The target is a Kribbella protein containing an RNA polymerase sigma factor 70 region 4 type 2 domain: MDDPRADIATLYRQTWPRLIGVLVSIGASRVDAELIAQEAYAKLFGRWDAICRFEDPEAWVRGVAVRTVVGRLGRRQVVARALARLNGGAPRRGPAGDVAGALAGMTPEQRAVVVLHEVMELPVDQIAVDLELPIGGVNARLARAWRALGLVHEDA

The starting design is a 91-residue minibinder: MSEEEDKEIEKKIEKEYKELLKSFGEIMEIYKKIQKLKDSGDDSDEKKKEIKKLEKELRERSEKFRERLSKFLDKYAPFVRRRFARRRRRR

Predicted starting complex, target first:
């Protein structure tokens, strides 16, 4: 029986839907998510000899795709803030206690950490690998996201 | 399976892989054009029409690329599988 992780086509089919869901949840449009995922799997093929030796090749693809989405959304947010300042607008802080407003006020990195932690149920050390952040950086982003959601003082 | 047949398959893989990457690059140029138009904030009917046209083209090319990528991976997975026969099996 062949290892499905050793079969790149099987990995692609098994992991595609949840990768798209993750990228969309972070804030990518469906079109953007598909393009980023397609490129990530194409790059995986070119590096498969090395990546197939990893314990979790899906983590590699997920990390590449998530970092790409975060980078692109982050640059767009910086440009939008600069344009707002030129047009006389002040950056607005998100409404406290409103989940939709708090999510919209998060940086793409904060949303990515929340999605990977809460939706994908990944442990913090895996999220750190996925995002190429130190563990403290992941924890700091979680804490900031929970503060924005009004949950930072709950110990459940 | 002879060593010459393996080399022939490797050349074919490399060629198709380069073509796959080039096709994706062309898709990304369309994507970048759409993003620049949207980032301008111009809400004219002319710009909206151009964006719709480009978005339709992007969707069509992206769907074809996804099919091409899937077929590429299926076609060459057996050859790639032989290279990592030593990897631990999935349970």
């Amino acid at each position: 029986m062949d290892d499905p992780r050793a079969d790149i086509a099987t990995l692609y089919r098994q992991t595609w839907p949840r990768l798209i869901g993750v990228l969309v949840s972070i804030g990518a449009s469906r079109v953007d998510a598909e393009l980023i995922a397609q490129e990530a799997y194409a790059k995986l093929f070119g590096r498969w000899d090395a990546i197939c030796r990893f314990e979790d090749p899906e983590a590699w693809v997920r990390g590449v795709a998530v970092r790409t989405v975060v980078g692109r959304l982050g640059r767009r947010q910086v440009v939008a803030r600069a344009l707002a300042r030129l047009n006389g607008g002040a950056p607005r802080r998100g409404p406290a206690g409103d989940v939709a407003g708090a999510l919209a006020g998060m940086t793409p990195e904060q949303r990515a950490v929340v999605v990977l932690h809460e939706v994908m149920e990944l442990p913090v050390d895996q999220i750190a690998v996925d995002l190429e952040l130190p563990i403290g950086g992941v924890n700091a982003r979680l804490a900031r996201a929970w503060r924005a959601l009004g949950l930072v003082h709950e110990d459940a | 399976m002879s060593e010459e047949e393996d080399k022939e398959i490797e050349k074919k893989i490399e060629k198709e892989y380069k073509e796959l990457l080039k096709s994706f690059g062309e898709i990304m140029e369309i994507y970048k054009k759409i993003q620049k138009l949207k980032d301008s904030g111009d809400d004219s009917d002319e710009k909206k029409k151009e964006i719709k046209k480009l978005e339709k083209e992007l969707r069509e090319r992206s769907e074809k690329f996804r099919e091409r990528l899937s077929k590429f991976l299926d076609k060459y997975a057996p050859f790639v599988r032989r290279r990592f026969a030593r990897r631990r099996r999935r349970r």

The site is a mostly helical face of the target, reached by two binder helices. One end offers the hydrophobic target residues I8, A9, Y12 and F45. The surface continues past A42, Q38 and W16 to L35, with the charged R13, D32, E39 and R76 nearby. All structures and binding outcomes here come from prediction, and none is measured.

## Mutant 1

What happens with Y17→N + Y31→V? The pair is computed to be strongly unfavorable. In the starting design, binder Y17 rests against target F45 and G46 and hydrogen bonds to the backbone of A42 and G46. Binder Y31 lies against target D32 and L35 and hydrogen bonds to D32.

The mutant has no reliably modelled position on the target. Shortening both side chains may loosen the first helix at two distant points, but their shares of the loss cannot be separated. The starting design remains the current lead.

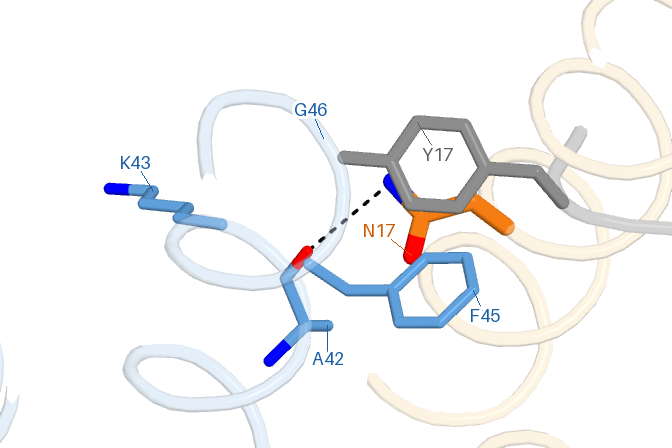
Y17→N beside target A42, K43, F45 and G46, with the old side chain in gray, the new one in orange and target residues in blue. Dashes in these pictures mark polar contacts in a single prediction; the text counts only contacts that most of the models share.

## Mutant 2

How does Y17→R + R66→L fare? The predicted effect is large and negative. Binder Y17 gives up its ring beside target F45 for a flexible, charged chain, while R66, which lies against target W16, becomes shorter and uncharged.

The complex is too uncertain to show new contacts. Tyrosine and arginine both pair well with aromatic rings, so either replacement could be costly. Neither is kept.

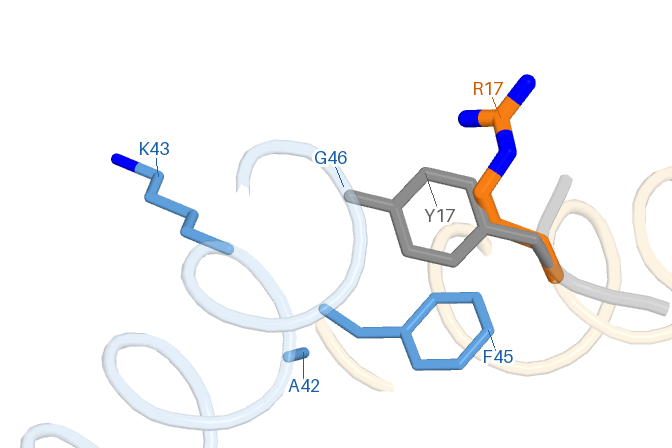
Y17→R, with the mutant laid onto the earlier design's pose, near target A42, K43, F45 and G46.

## Mutant 3

What does F24→R + R90→A do? It is computed to be unfavorable. Binder F24, on the first helix, covers target L35 and E39, whereas R90, in the tail, has no lasting contact with the target.

No dependable binding arrangement emerges for the mutant. Losing the ring over L35 is a possible cause, but the tail mutation cannot be ruled out. The current lead stays.

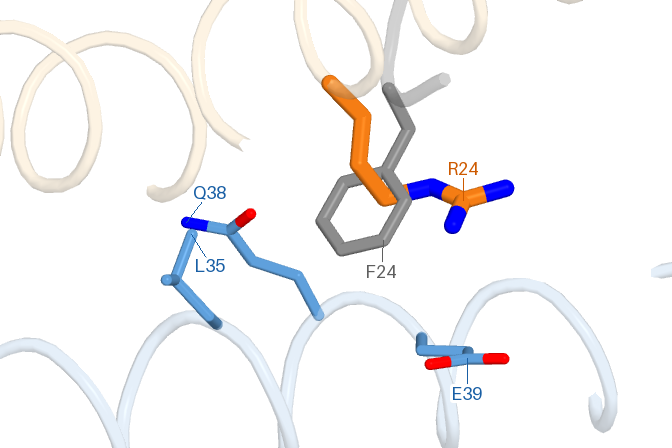
F24→R near target L35, Q38 and E39.

## Mutant 4

What comes of F65→H + L69→F on the second helix? The predicted effect is positive. Binder H65 sits against target Q38, as the phenylalanine did. F69 keeps the leucine's contacts with target Y12, Q38 and A42 and also reaches Y41.

Elsewhere, binder R66 forms a salt bridge with target E34, F24 meets Q38 and S70 meets Y12. Hydrogen bonds from binder S62 to target Q38, and from Y17 to the G46 backbone, disappear. A ring between the target's tyrosines plausibly fills the space better, though H65 may contribute too. Both mutations enter the current lead.

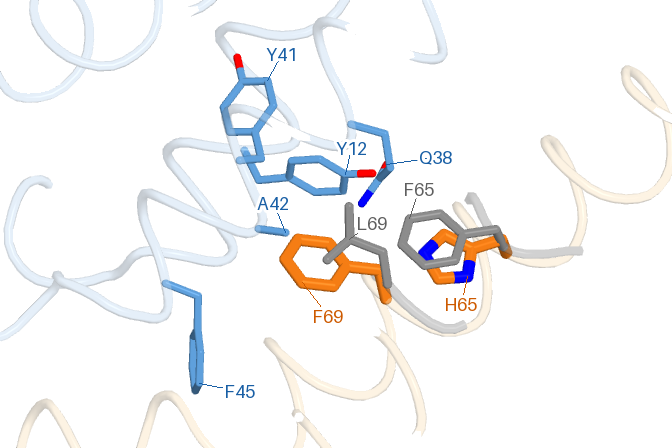
F65→H + L69→F among target Y12, Q38, Y41, A42 and F45.

## Mutant 5

What is the effect of L73→M? This single mutation is computed to be highly unfavorable. Binder L73 nestles among target I8, A9, Y12 and F45, and with methionine there the binder can no longer be placed with confidence.

Both side chains are hydrophobic, which suggests that shape matters here. Branched leucine may fill this hollow in a way that the longer, more flexible methionine cannot. L73 stays.

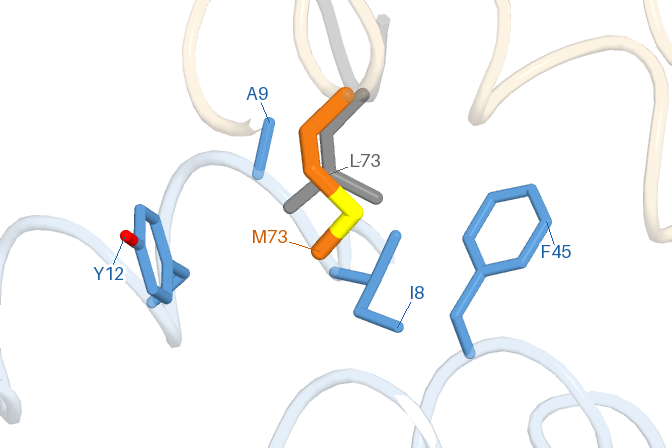
L73→M among target I8, A9, Y12 and F45.

## Mutant 6

And L58→F? It is computed to be favorable. In the current lead, binder L58 only grazes target V31, while F58 lies against V31, E34 and L35. Binder E55 also meets target V31, and V80 meets W48.

The larger ring seems to cover hydrophobic surface that leucine left underused. The gain comes despite the loss of the salt bridge from binder R66 to target E34, and of the contacts that Y17 and F69 made with target A42. F58 is carried forward.

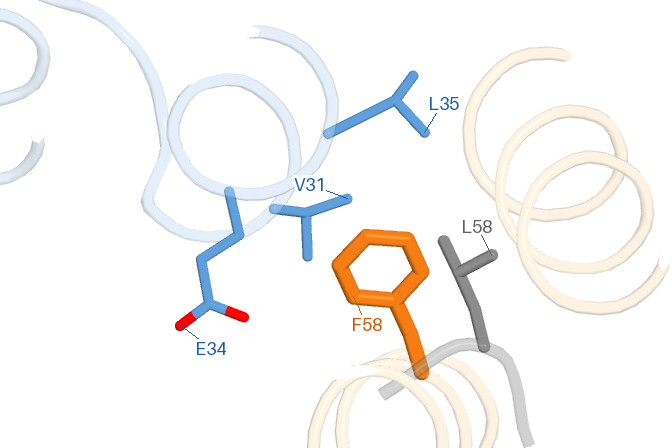
L58→F beside target V31, E34 and L35.

## Mutant 7

Where does M28→R + R59→F lead? The predicted effect is strongly positive. On the first helix, M28 touched target L35, and R28 instead forms a salt bridge with target E39. On the second, R59 had no stable partner, and F59 settles against target R30 and V31.

Binder S62 now meets target E34 and R66 regains its bridge to it, while V80 leaves target W48 and R81 loses its bridge to D7. Both mutations make chemical sense: one matches an acidic residue, and the other replaces a positive charge near target R30 with a ring that extends the hydrophobic patch. Neither is tested alone, and both join the current lead.

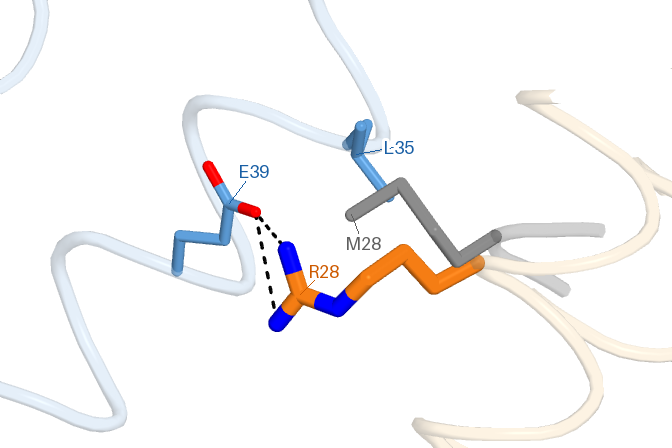
M28→R near target L35 and E39.

## Mutant 8

What about Y17→W + A77→V? The predicted effect is neutral. Binder W17 keeps the contact with target F45 and adds A42. A77 only brushes target D7, and V77 brushes I8 and A9 as well, while binder Y76 gains contact with target F45.

The extra bulk fits, but these additions appear too marginal to matter. The current lead is unchanged.

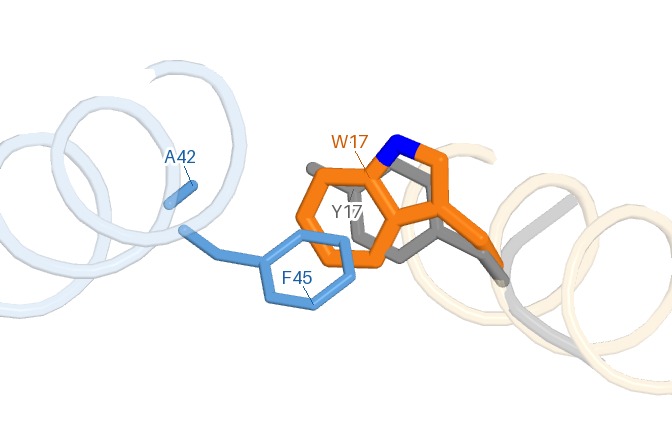
Y17→W beside target A42 and F45.

## Mutant 9

How does S70→G turn out? It is computed to make little difference. Binder S70 touches target Y12, whereas G70 makes a backbone hydrogen bond to target R13. One modest contact may simply offset the other, and serine is retained.

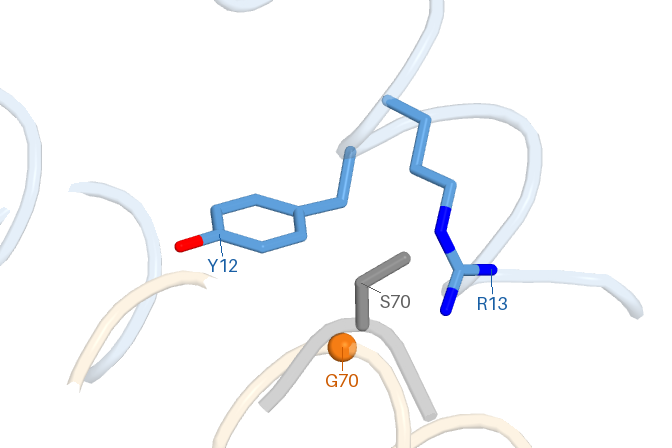
S70→G near target Y12 and R13.

## Mutant 10

What does Y17→W do by itself? Again, the predicted effect is neutral. Binder W17 spans target A42 and F45, where the tyrosine touches only F45. Either aromatic ring seems adequate, and the current lead keeps Y17.

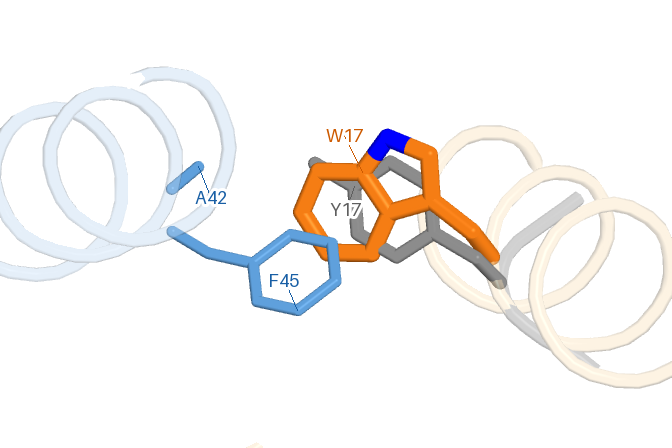
Y17→W on its own, next to target A42 and F45.

## Mutant 11

What follows from Y17→I + R66→I? The combination is computed to be very unfavorable. Binder I17 still touches target F45. I66 keeps target W16 and adds Y12, but cannot make the salt bridge to E34. Binder S62 also loses target E34, while F59 gains it and F84 gains C52.

The lost bridge is an incomplete explanation, since mutant 6 improved while losing it. Removing the ring at 17 may matter, as may adding two β-branched residues, which suit helices less well. The individual effects are unresolved, and both mutations are dropped.

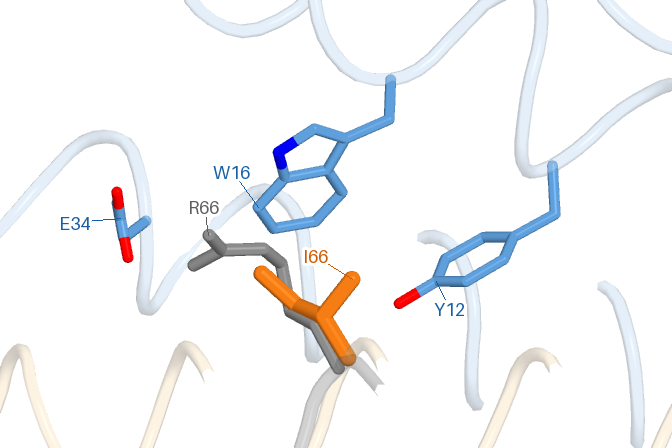
R66→I near target Y12, W16 and E34.

## Mutant 12

What is the result of E8→R + S70→G? The pair is computed to be neutral. Binder position 8 has no persistent target contact with either charge, and G70 again trades target Y12 for a backbone hydrogen bond to R13.

Binder H65 gains contact with target Q38 and F84 with C52, while S62 loses the hydrogen bond it has to Q38 in the current lead. The charge reversal seems too far from the interface to count, and neither mutation is adopted.

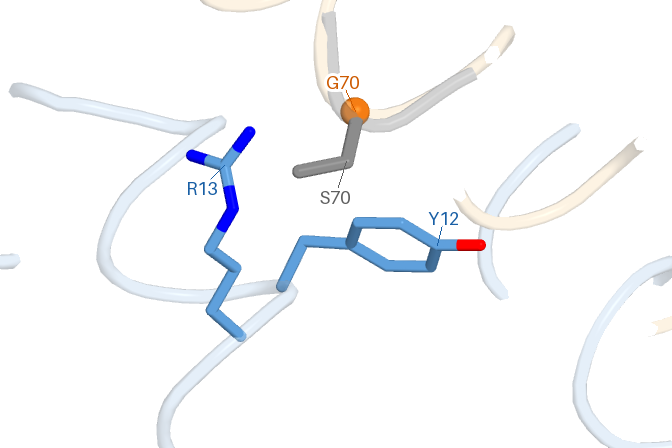
S70→G in mutant 12, with target Y12 and R13.

## Mutant 13

How does Q35→N + S70→G compare? The predicted effect is negligible. Binder Q35 hydrogen bonds to target R76, but the shorter N35 only skims D32 and R76. G70 bonds to target R13 as before, and binder V80 touches target W48.

Since S70→G is neutral alone, the bond to R76 probably contributes little. The current lead holds.

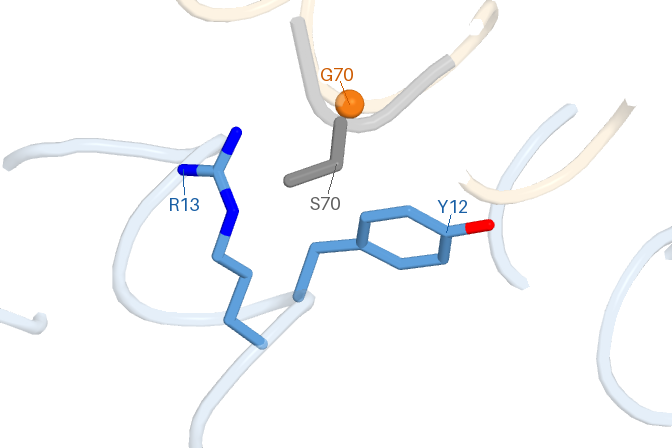
S70→G in mutant 13, beside target Y12 and R13.

## Mutant 14

What happens with F24→R alone? It is computed to be roughly neutral. Binder F24 lies against target L35, Q38 and E39, while R24 makes only glancing contact with Q38, E39 and A42.

The contacts do not explain why losing so much packing costs so little. The decline in mutant 3 may therefore reflect R90→A, or an earlier interface that depended more on F24. Phenylalanine is kept.

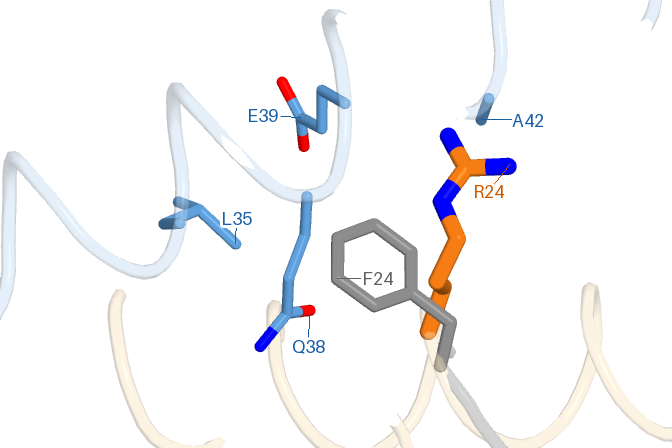
F24→R near target L35, Q38, E39 and A42.

## Mutant 15

And R68→D? The predicted effect is neutral. Neither side chain at this position on the binder's second helix holds a target contact, which probably explains why reversing the charge is tolerated. Binder S62 loses its hydrogen bond to target Q38 at no evident cost. The mutation is not carried forward.

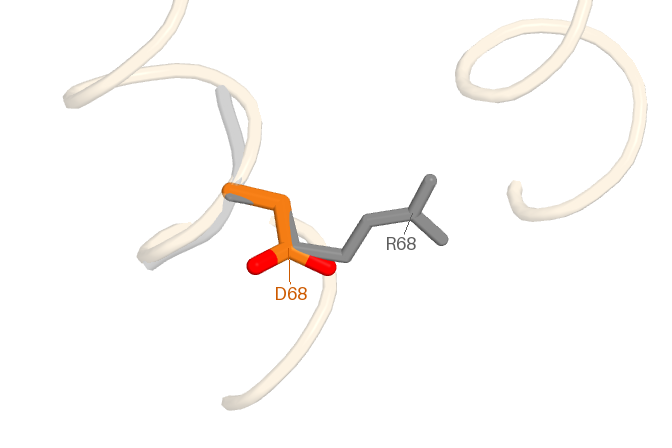
R68→D, with no target residue close enough to be drawn.

## The resulting design

The best design overall is mutant 7, which carries M28→R + L58→F + R59→F + F65→H + L69→F. Its interface is modelled with confidence, and its predicted binding is much better than that of the starting design.

Its sequence is: MSEEEDKEIEKKIEKEYKELLKSFGEIREIYKKIQKLKDSGDDSDEKKKEIKKLEKEFFERSEKHRERFSKFLDKYAPFVRRRFARRRRRR

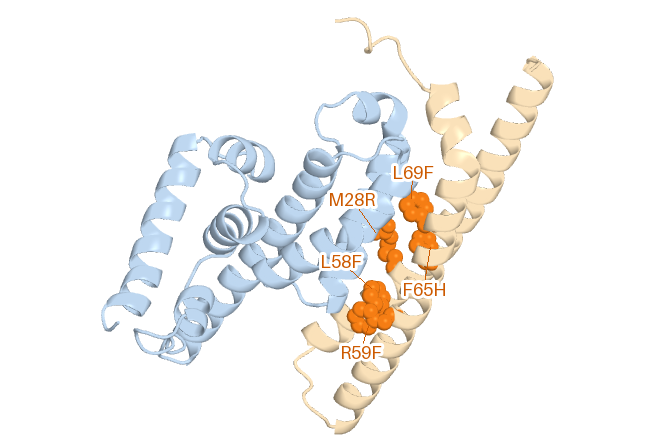
The whole final complex, with the target in pale blue, the binder in pale orange and side chains that differ from the start as orange spheres.

## What does this target want from a binder?

The predictions favor well-fitted hydrophobic side chains along the binder's second helix: leucine at 73 among target I8, A9, Y12 and F45, and phenylalanine at 58 over target V31, E34 and L35. They also favor F69 against target Y12 and Y41, and F59 against R30 and V31, although these arrive with H65 and R28 respectively and share the credit.

Around this core, the favored design matches the target's acidic residues with binder R28 at E39, R66 at E34 and a hydrogen bond from Y31 to D32. At binder position 17, tyrosine or tryptophan serves beside target F45. The substitutions tried at binder positions 8, 35, 68, 70 and 77 bring no predicted gain, and position 24 tolerates arginine in the improved interface.

The clearest thing to avoid is methionine at 73. The predictions also disfavor losing the ring at 17 together with Y31 or R66, though they leave open which loss matters most.